Designing a minibinder against PurS

The target was the phosphoribosylformylglycinamidine synthase subunit PurS: MVIAKIYVTLKPGVLDAQGDTVKSALETLGFTGVEDVRIGKFMVVTLNSATVEEAKTQVEEMCRRLLANPVIEDYTFEMGAPDLAPPGKPVGRRLTGPIREGRER

The starting design was a minibinder of 89 residues: SKEMEEFIKREVLELLDKLEEVGFKEEAERGKKLVDSPSEEEFEKINEEMHEKFQNNSKSFGGKLVEVQKMIRDLYFYFKSYIIFKEAQ

Folding the sequences together gives this model.
């Protein structure tokens, strides 16, 4: 099993209505140094691929065909193995991340 | 599956109806025609036009701005999914 962590974000210059709303709310709460807020999508895809290289090719195609809108969004992704530390467990230091792959469209 | 295709079709039509009500009448009418005879190329044109209109006319949406942007983004996902399921038949 291979895990892909996929990050989809709006392209620079594209209006982010939700991000602007969150920024305004943060300013109302007193966080006056907030310059910008951008809201993206985070997806975790579990794949039954034989190799990481095969999985990377499949994830690239998934992003191109469905997961990212090329008019307004960019994507990146990280490949991982099932033996990576689970989310939410404490780690004492920053760990090196999986290999990141992605393309602007 | 046929059941998933019908579900996605309903989601697409519902989004198009909502977008028609908030200023995307021509785009919604074109999108509804594509549901009957899907074309990825024609949908990509509608997608580009909707986002361009949204970007250029953002002030006209007032309190619906977040909702409208979400609907246009959701339409992309559901319409592309619909095309995928339709082609698998």
């Amino acid at each position: 099993m291979v895990i892909a962590k996929i990050y989809v974000t709006l392209k620079p210059g594209v209006l982010d209505a939700q991000g602007d709303t969150v920024k305004s709310a943060l300013e109302t709460l007193g966080f006056t140094g907030v310059e910008d807020v951008r809201i993206g999508k985070f997806m975790v895809v579990t794949l039954n691929s034989a190799t990481v290289e095969e999985a990377k090719t499949q994830v690239e195609e998934m992003c191109r065909r469905l997961l990212a809108n090329p008019v307004i969004e960019d994507y990146t992704f990280e490949m991982g193995a099932p033996d990576l530390a689970p989310p939410g467990k404490p780690v004492g230091r920053r760990l090196t991340g999986p290999i990141r792959e992605g393309r602007e469209r | 599956s046929k059941e998933m295709e019908e579900f996605i079709k309903r989601e697409v039509l519902e989004l198009l109806d909502k977008l028609e009500e908030v200023g995307f009448k021509e785009e919604a009418e074109r999108g509804k025609k594509l549901v009957d005879s899907p074309s990825e190329e024609e949908f990509e044109k509608i997608n580009e036009e909707m986002h361009e209109k949204f970007q250029n006319n953002s002030k006209s949406f007032g309190g619906k701005l977040v909702e409208v942007q979400k609907m246009i983004r959701d339409l992309y996902f559901y319409f592309k999914s619909y095309i995928i399921f339709k082609e698998a038949q």

The site on the target combined a stretch from Gly13 to Gln18, another from Arg64 to Glu73, and nearby Leu10. Much of it was loop, offering both hydrophobic side chains and backbone groups for hydrogen bonding. The binder met it with its third and fourth helices. All structures and binding effects described here were predicted by computer, and none was measured in a laboratory. Each design was compared with the best so far, called the working design.

In the first design, Y76R weakened the predicted interaction with the target. The binder's Tyr76, on helix 4, had rested against target Asn69 and Pro70. Arginine kept the Asn69 contact and hydrogen bonded to the target backbone at Leu66 and Ala68, but it left Pro70, and binder His51 lost its hydrogen bond to Asn69. Aromatic rings stack well against proline, and the new bonds apparently did not make up for these losses.

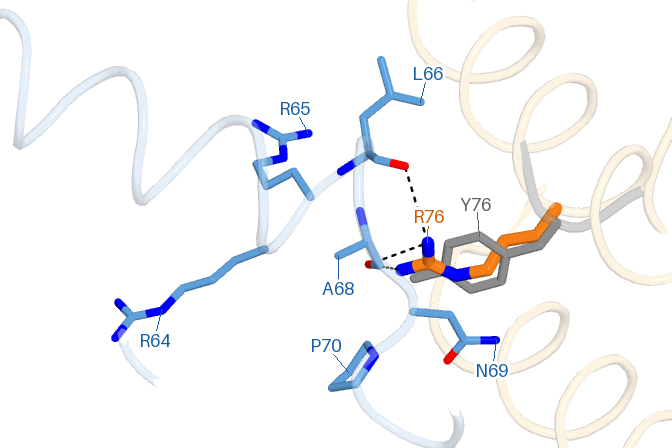
Y76R beside target Leu66, Ala68, Asn69 and Pro70, with the old side chain gray, the new one orange and target residues blue. Only one of the repeated predictions is pictured each time, with dashes for its possible hydrogen bonds; some don't hold up in repeat predictions, and the text doesn't count them.

R73V was predicted to make the binder hold the target far worse. Its Arg73, on helix 4, had lain against target Leu10 and Ile72 and formed a salt bridge with target Glu73, despite the like charge of target Lys41 nearby. The variant could not be placed reliably on the target. Valine is short and branches close to the backbone, so it may have lacked the reach needed here.

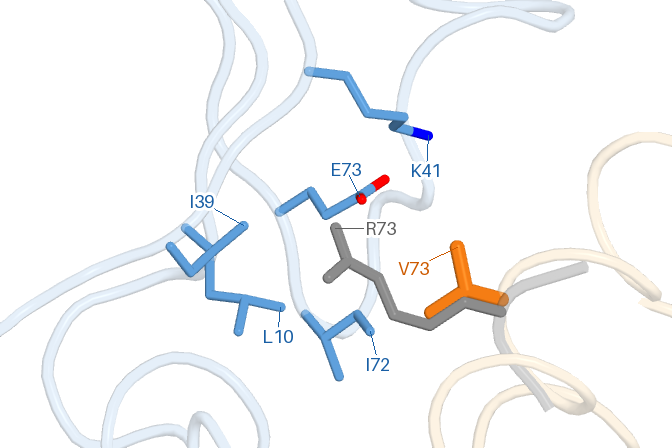
R73V near target Leu10, Lys41, Ile72 and Glu73.

The binder with F54Y, R73E and K80R underperformed the working design in the prediction. Its Tyr54 met target Leu15 as phenylalanine had, and its Arg80 hydrogen bonded to the backbone of target Arg65, bringing like charges together. Glutamate at binder position 73 lost the salt bridge and only grazed target Leu10 and Ile72. That loss was a plausible cause, but the edits could not be separated.

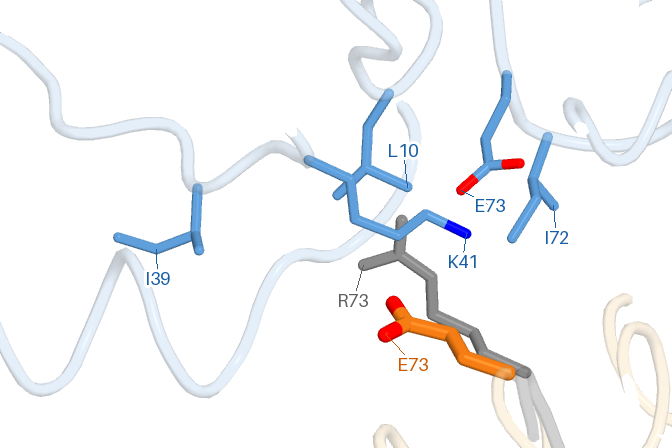
R73E near target Leu10, Lys41, Ile72 and Glu73.

With E48L, the computed affinity was higher. The binder's Glu48, on helix 3, had hardly reached target Val71, whereas leucine settled against it. A carboxylate has little to offer a valine, and replacing it with a hydrocarbon probably buried more nonpolar surface. This became the working design.

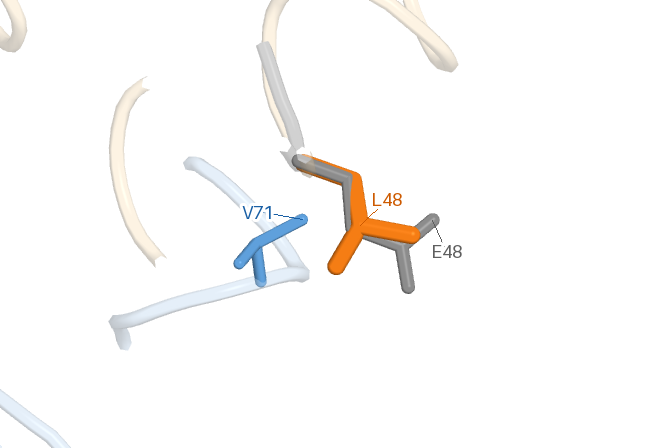
E48L beside target Val71.

Relative to this new working design, Y76H made the modelled interaction much weaker. Histidine still touched target Asn69 and Pro70, while binder His51 moved against target Val14 and Val71 and lost its hydrogen bond to Asn69. The smaller, more polar ring may have covered the loop less well, though the contacts did not fully explain so large a drop.

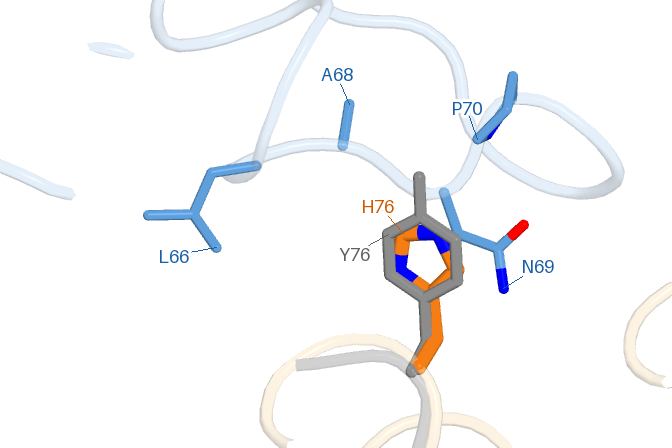
Y76H beside target Leu66, Ala68, Asn69 and Pro70.

L48I left the binder with poorer predicted binding. Where leucine had sat against target Val71, isoleucine only brushed it. The two are isomers, but isoleucine branches nearer the backbone, so shape seemed to matter as well as hydrophobicity. Leu48 stayed.

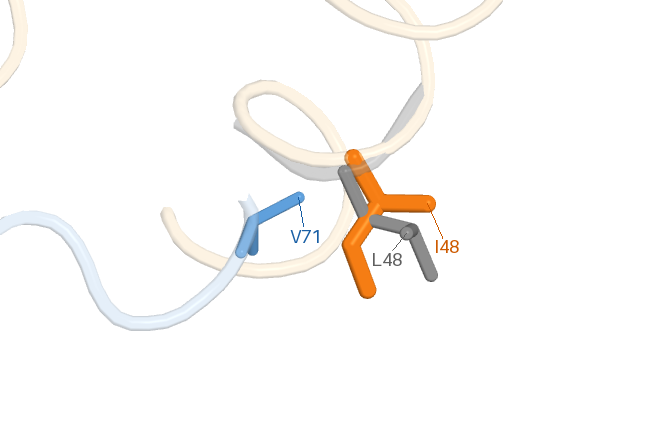
L48I beside target Val71.

The design with F54Y alone was expected to fall short of the working design. Both rings, projecting from helix 3, contacted target Leu15, so the contacts offered no explanation. The added hydroxyl may have been awkward to accommodate beside a nonpolar partner. This suggested that F54Y had also contributed to the earlier result with R73E and K80R.

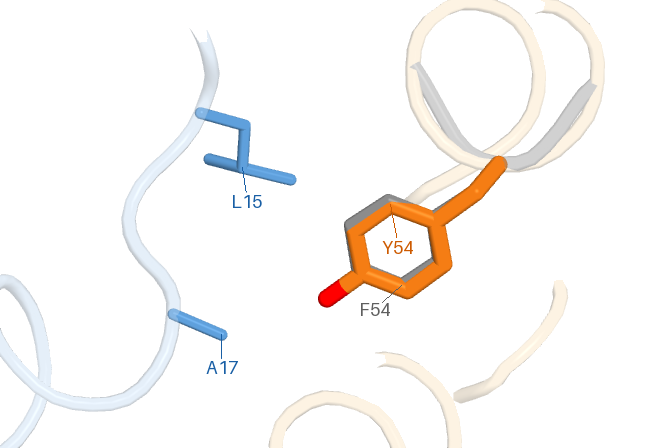
F54Y near target Leu15 and Ala17.

For the Q55E variant, predicted affinity was lower. The binder's Gln55, on helix 3, had hydrogen bonded to the target backbone at Gly13 and Leu15 while touching Val14. Glutamate kept the Leu15 bond and leaned on that residue, but lost the bond to Gly13. An amide can both donate and accept hydrogen bonds, whereas a carboxylate only accepts, which probably suited this loop less well.

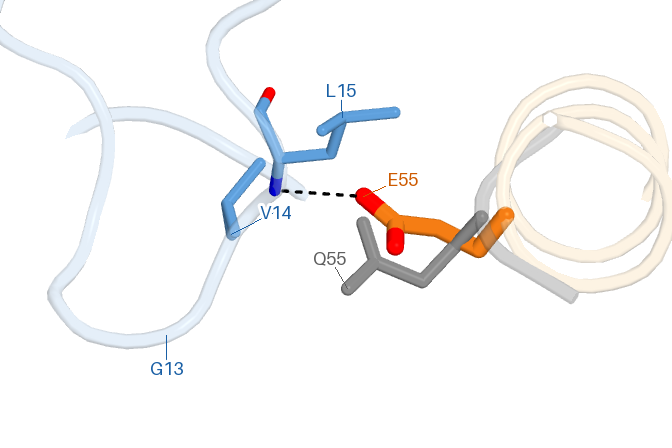
Q55E beside target Gly13, Val14 and Leu15.

K80D greatly weakened the computed interaction. In the working design, Lys80 on helix 4 donated a hydrogen bond to the backbone of target Arg65. Aspartate merely touched target Leu66. An acid might seem a natural partner for an arginine, but the contact had been with the backbone, and a short side chain with no donor could not replace it.

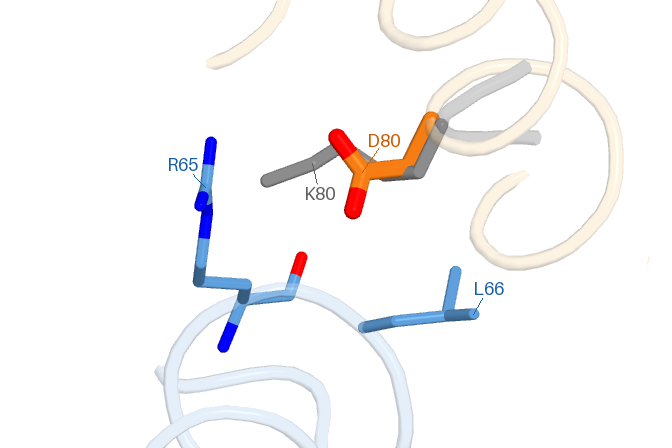
K80D beside target Arg65 and Leu66.

Together, F54L, Q69E and F77M made little difference to predicted binding. The binder's Leu54 still met target Leu15, and its Met77 reached target Leu67 as well as Leu66. Its Gln69 had hydrogen bonded to the target backbone at Leu15 and Ala17; glutamate bonded at Ala17 and Gln18 instead, close to the like charge of target Asp16. Meanwhile binder Arg73 switched its salt bridge from target Glu73 to Asp16. Gains and losses may have cancelled, and the working design was retained.

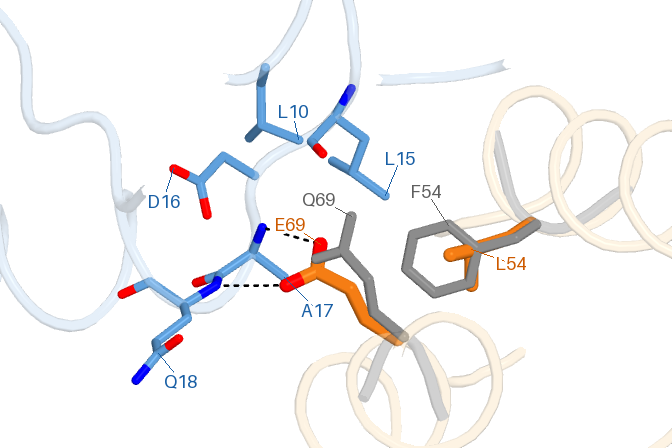
Q69E and F54L near target Leu15, Asp16, Ala17 and Gln18.

The binder with N47T trailed the working design in predicted affinity. Its Asn47, on helix 3, had hydrogen bonded to target Asn69, which threonine scarcely reached. Binder His51 also lost its bond to Asn69, and binder Arg73 its contact with target Ile72. The longer amide seemed to support a small network around that loop.

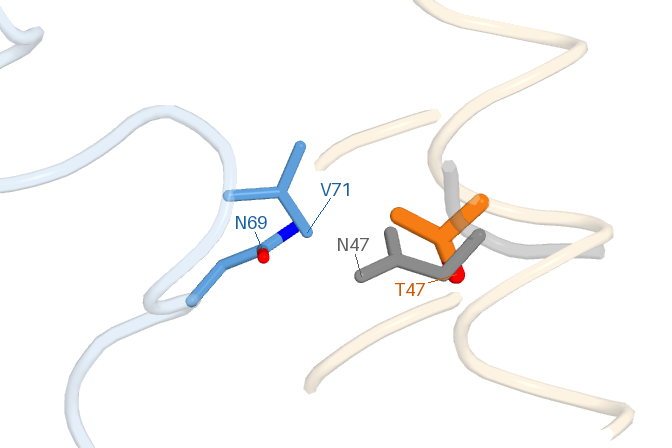
N47T beside target Asn69 and Val71.

With L48I, V66L and Y76L combined, computed affinity was far lower, and no dependable binding arrangement emerged. The edits disturbed the binder's contacts with target Val71, with Ala17 and Gln18, and with Asn69 and Pro70, respectively. L48I had already been unfavorable alone, but the shares of the larger residue at 66 and the missing ring at 76 remained unknown.

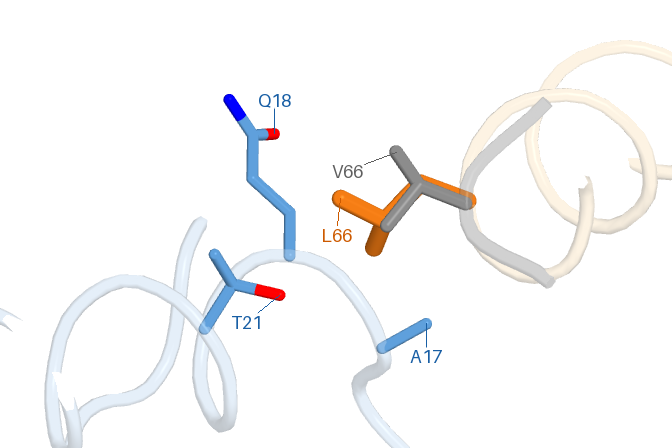
V66L near target Ala17, Gln18 and Thr21, with the variant laid onto the earlier design's pose.

E44G, R73M and I84M together strengthened the predicted interaction. Binder position 44 had no lasting target contact before or after, and Met84 touched target Leu66 as isoleucine had. The binder's Met73 kept the contact with target Ile72, giving up Leu10 and the salt bridge but also removing a positive charge near target Lys41. Binder Tyr76 now also touched target Ala68 and hydrogen bonded to its backbone. Methionine, unlike valine, may have preserved the reach of arginine, although no single edit could be credited. The salt bridge was evidently dispensable in this combination, and all three edits entered the working design.

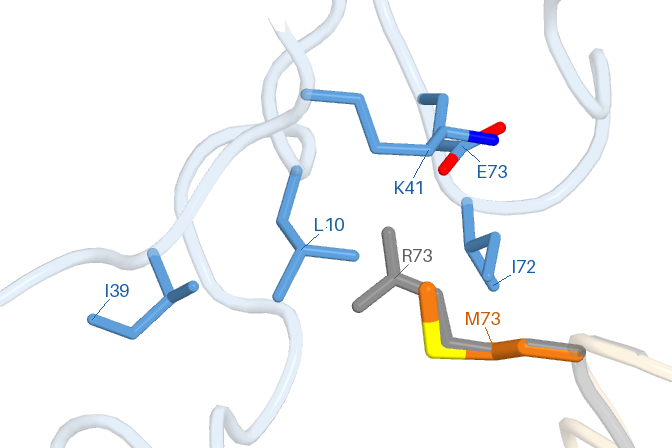
R73M near target Leu10, Lys41, Ile72 and Glu73.

H51E was predicted to make this binder engage the target less well. Like histidine, glutamate at this helix 3 position hydrogen bonded to target Asn69 and touched Ile72, and it added a contact with Val71. Elsewhere, binder Glu40 gained a salt bridge with target Arg65, while binder Gln55 lost its bond to target Gly13. The contacts gave no clear verdict, but a negative charge among nonpolar side chains may have been costly.

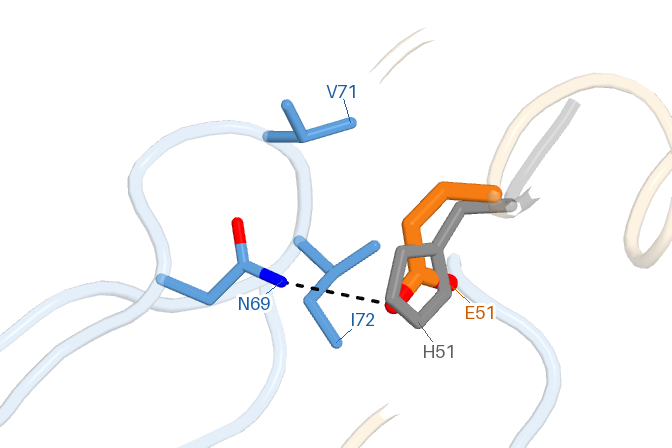
H51E beside target Asn69, Val71 and Ile72.

The design with F43L, Q55Y and Y76H fell far behind the working design in the prediction. Binder position 43 made no steady contact in either form. The binder's Tyr55 lay against target Val14 and Leu15 without glutamine's backbone hydrogen bonds, and its His76 kept only target Asn69, losing Ala68 and Pro70. Given its earlier result alone, Y76H could have accounted for much of the drop.

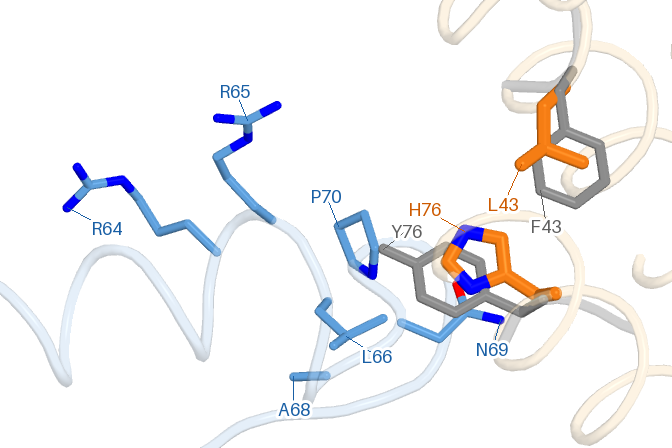
Y76H and F43L, with target Arg65, Leu66, Ala68, Asn69 and Pro70.

For the variant with H51A, L65A and Q69K, expected affinity was much lower, and its position on the target was uncertain. The alanines removed binder side chains that had met target Asn69, Ile72 and Ala17, and lysine replaced the amide that had bonded to the target backbone at Leu15 and Ala17. Both stretches of the site were affected, so no one edit could be blamed.

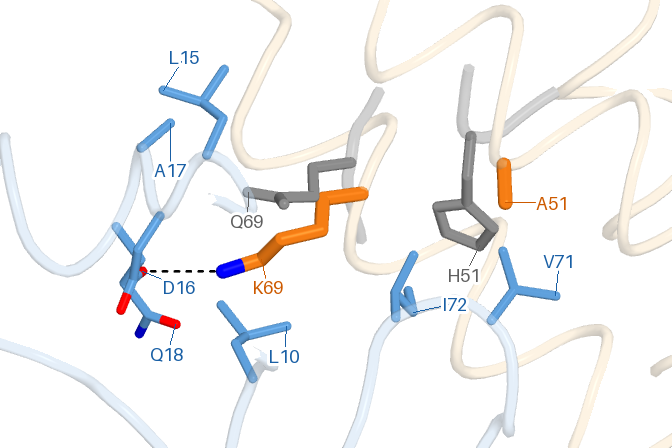
Q69K and H51A near target Leu15, Asp16, Ala17, Val71 and Ile72.

L48A, Y76E and M84F made the modelled interaction far weaker, again without a trustworthy placement. Alanine shortened the side chain facing target Val71, glutamate replaced the ring over target Ala68 to Pro70, and phenylalanine brought rigid bulk toward target Leu66. The first two changes fitted earlier evidence favoring leucine and tyrosine, while M84F could not be judged separately.

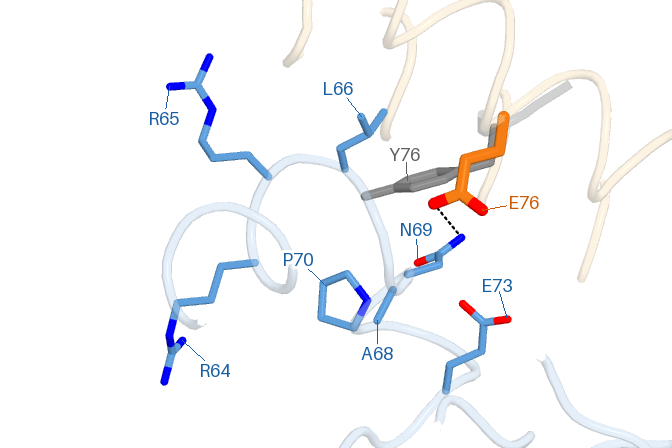
Y76E near target Leu66, Ala68, Asn69 and Pro70.

Y76H, made alone in the current working design, was predicted to bind far worse. Histidine touched target Asn69 and hydrogen bonded to the backbone of Leu66, but lost tyrosine's bond to Ala68 and its contacts with Ala68 and Pro70. The same edit had now produced a large drop in two backgrounds, pointing to a preference for the larger phenolic ring.

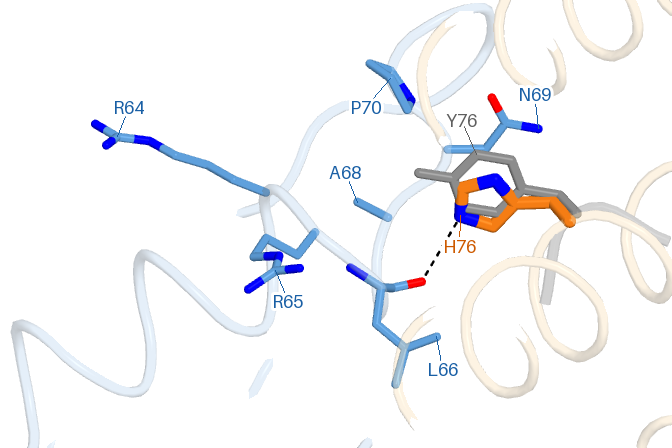
Y76H beside target Leu66, Ala68, Asn69 and Pro70.

The best design overall therefore carried E44G, E48L, R73M and I84M. It was predicted to bind far better than the start, with a confidently modelled interface, and had this sequence: SKEMEEFIKREVLELLDKLEEVGFKEEAERGKKLVDSPSEEEFGKINLEMHEKFQNNSKSFGGKLVEVQKMIMDLYFYFKSYIMFKEAQ

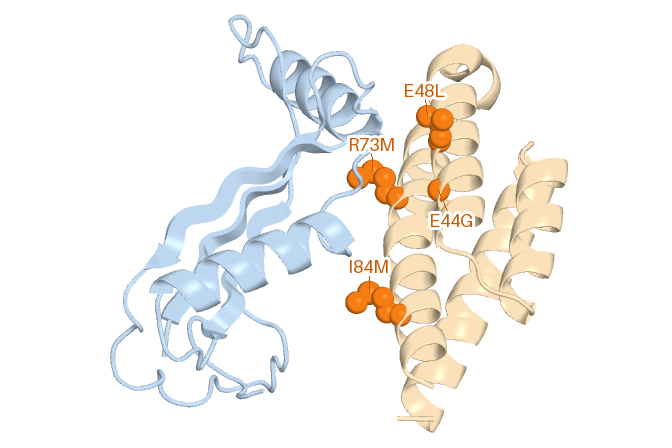
The final complex, with the target pale blue, the binder pale orange and side chains that differ from the start as orange spheres.

The predictions favored a binder that covered the target's nonpolar side chains and hydrogen bonded to its loops. Around target Ala68 to Ile72, they favored the large ring of binder Tyr76, the reach of Leu48, and the polar groups of Asn47 and His51 facing Asn69. Binder position 73 seemed to need a long side chain reaching target Ile72, with no charge required.

Along target Gly13 to Gln18, the favored design used the amides of binder Gln55 and Gln69 for backbone bonds, with nonpolar Phe54, Leu65 and Val66 alongside. At target Arg65 and Leu66, it offered a long donor in Lys80, hydrophobic Phe77 and Met84, and a salt bridge from Glu87. Of these, positions 65, 66, 69, 77 and 84 were changed only in combinations, and 87 never, so their preferences were less certain.

The predictions argued against acids at binder positions 48, 51, 55 and 80, against side chains branching near the backbone at 47, 48 and 73, against a hydroxyl on Phe54, and against replacing Tyr76, especially with histidine.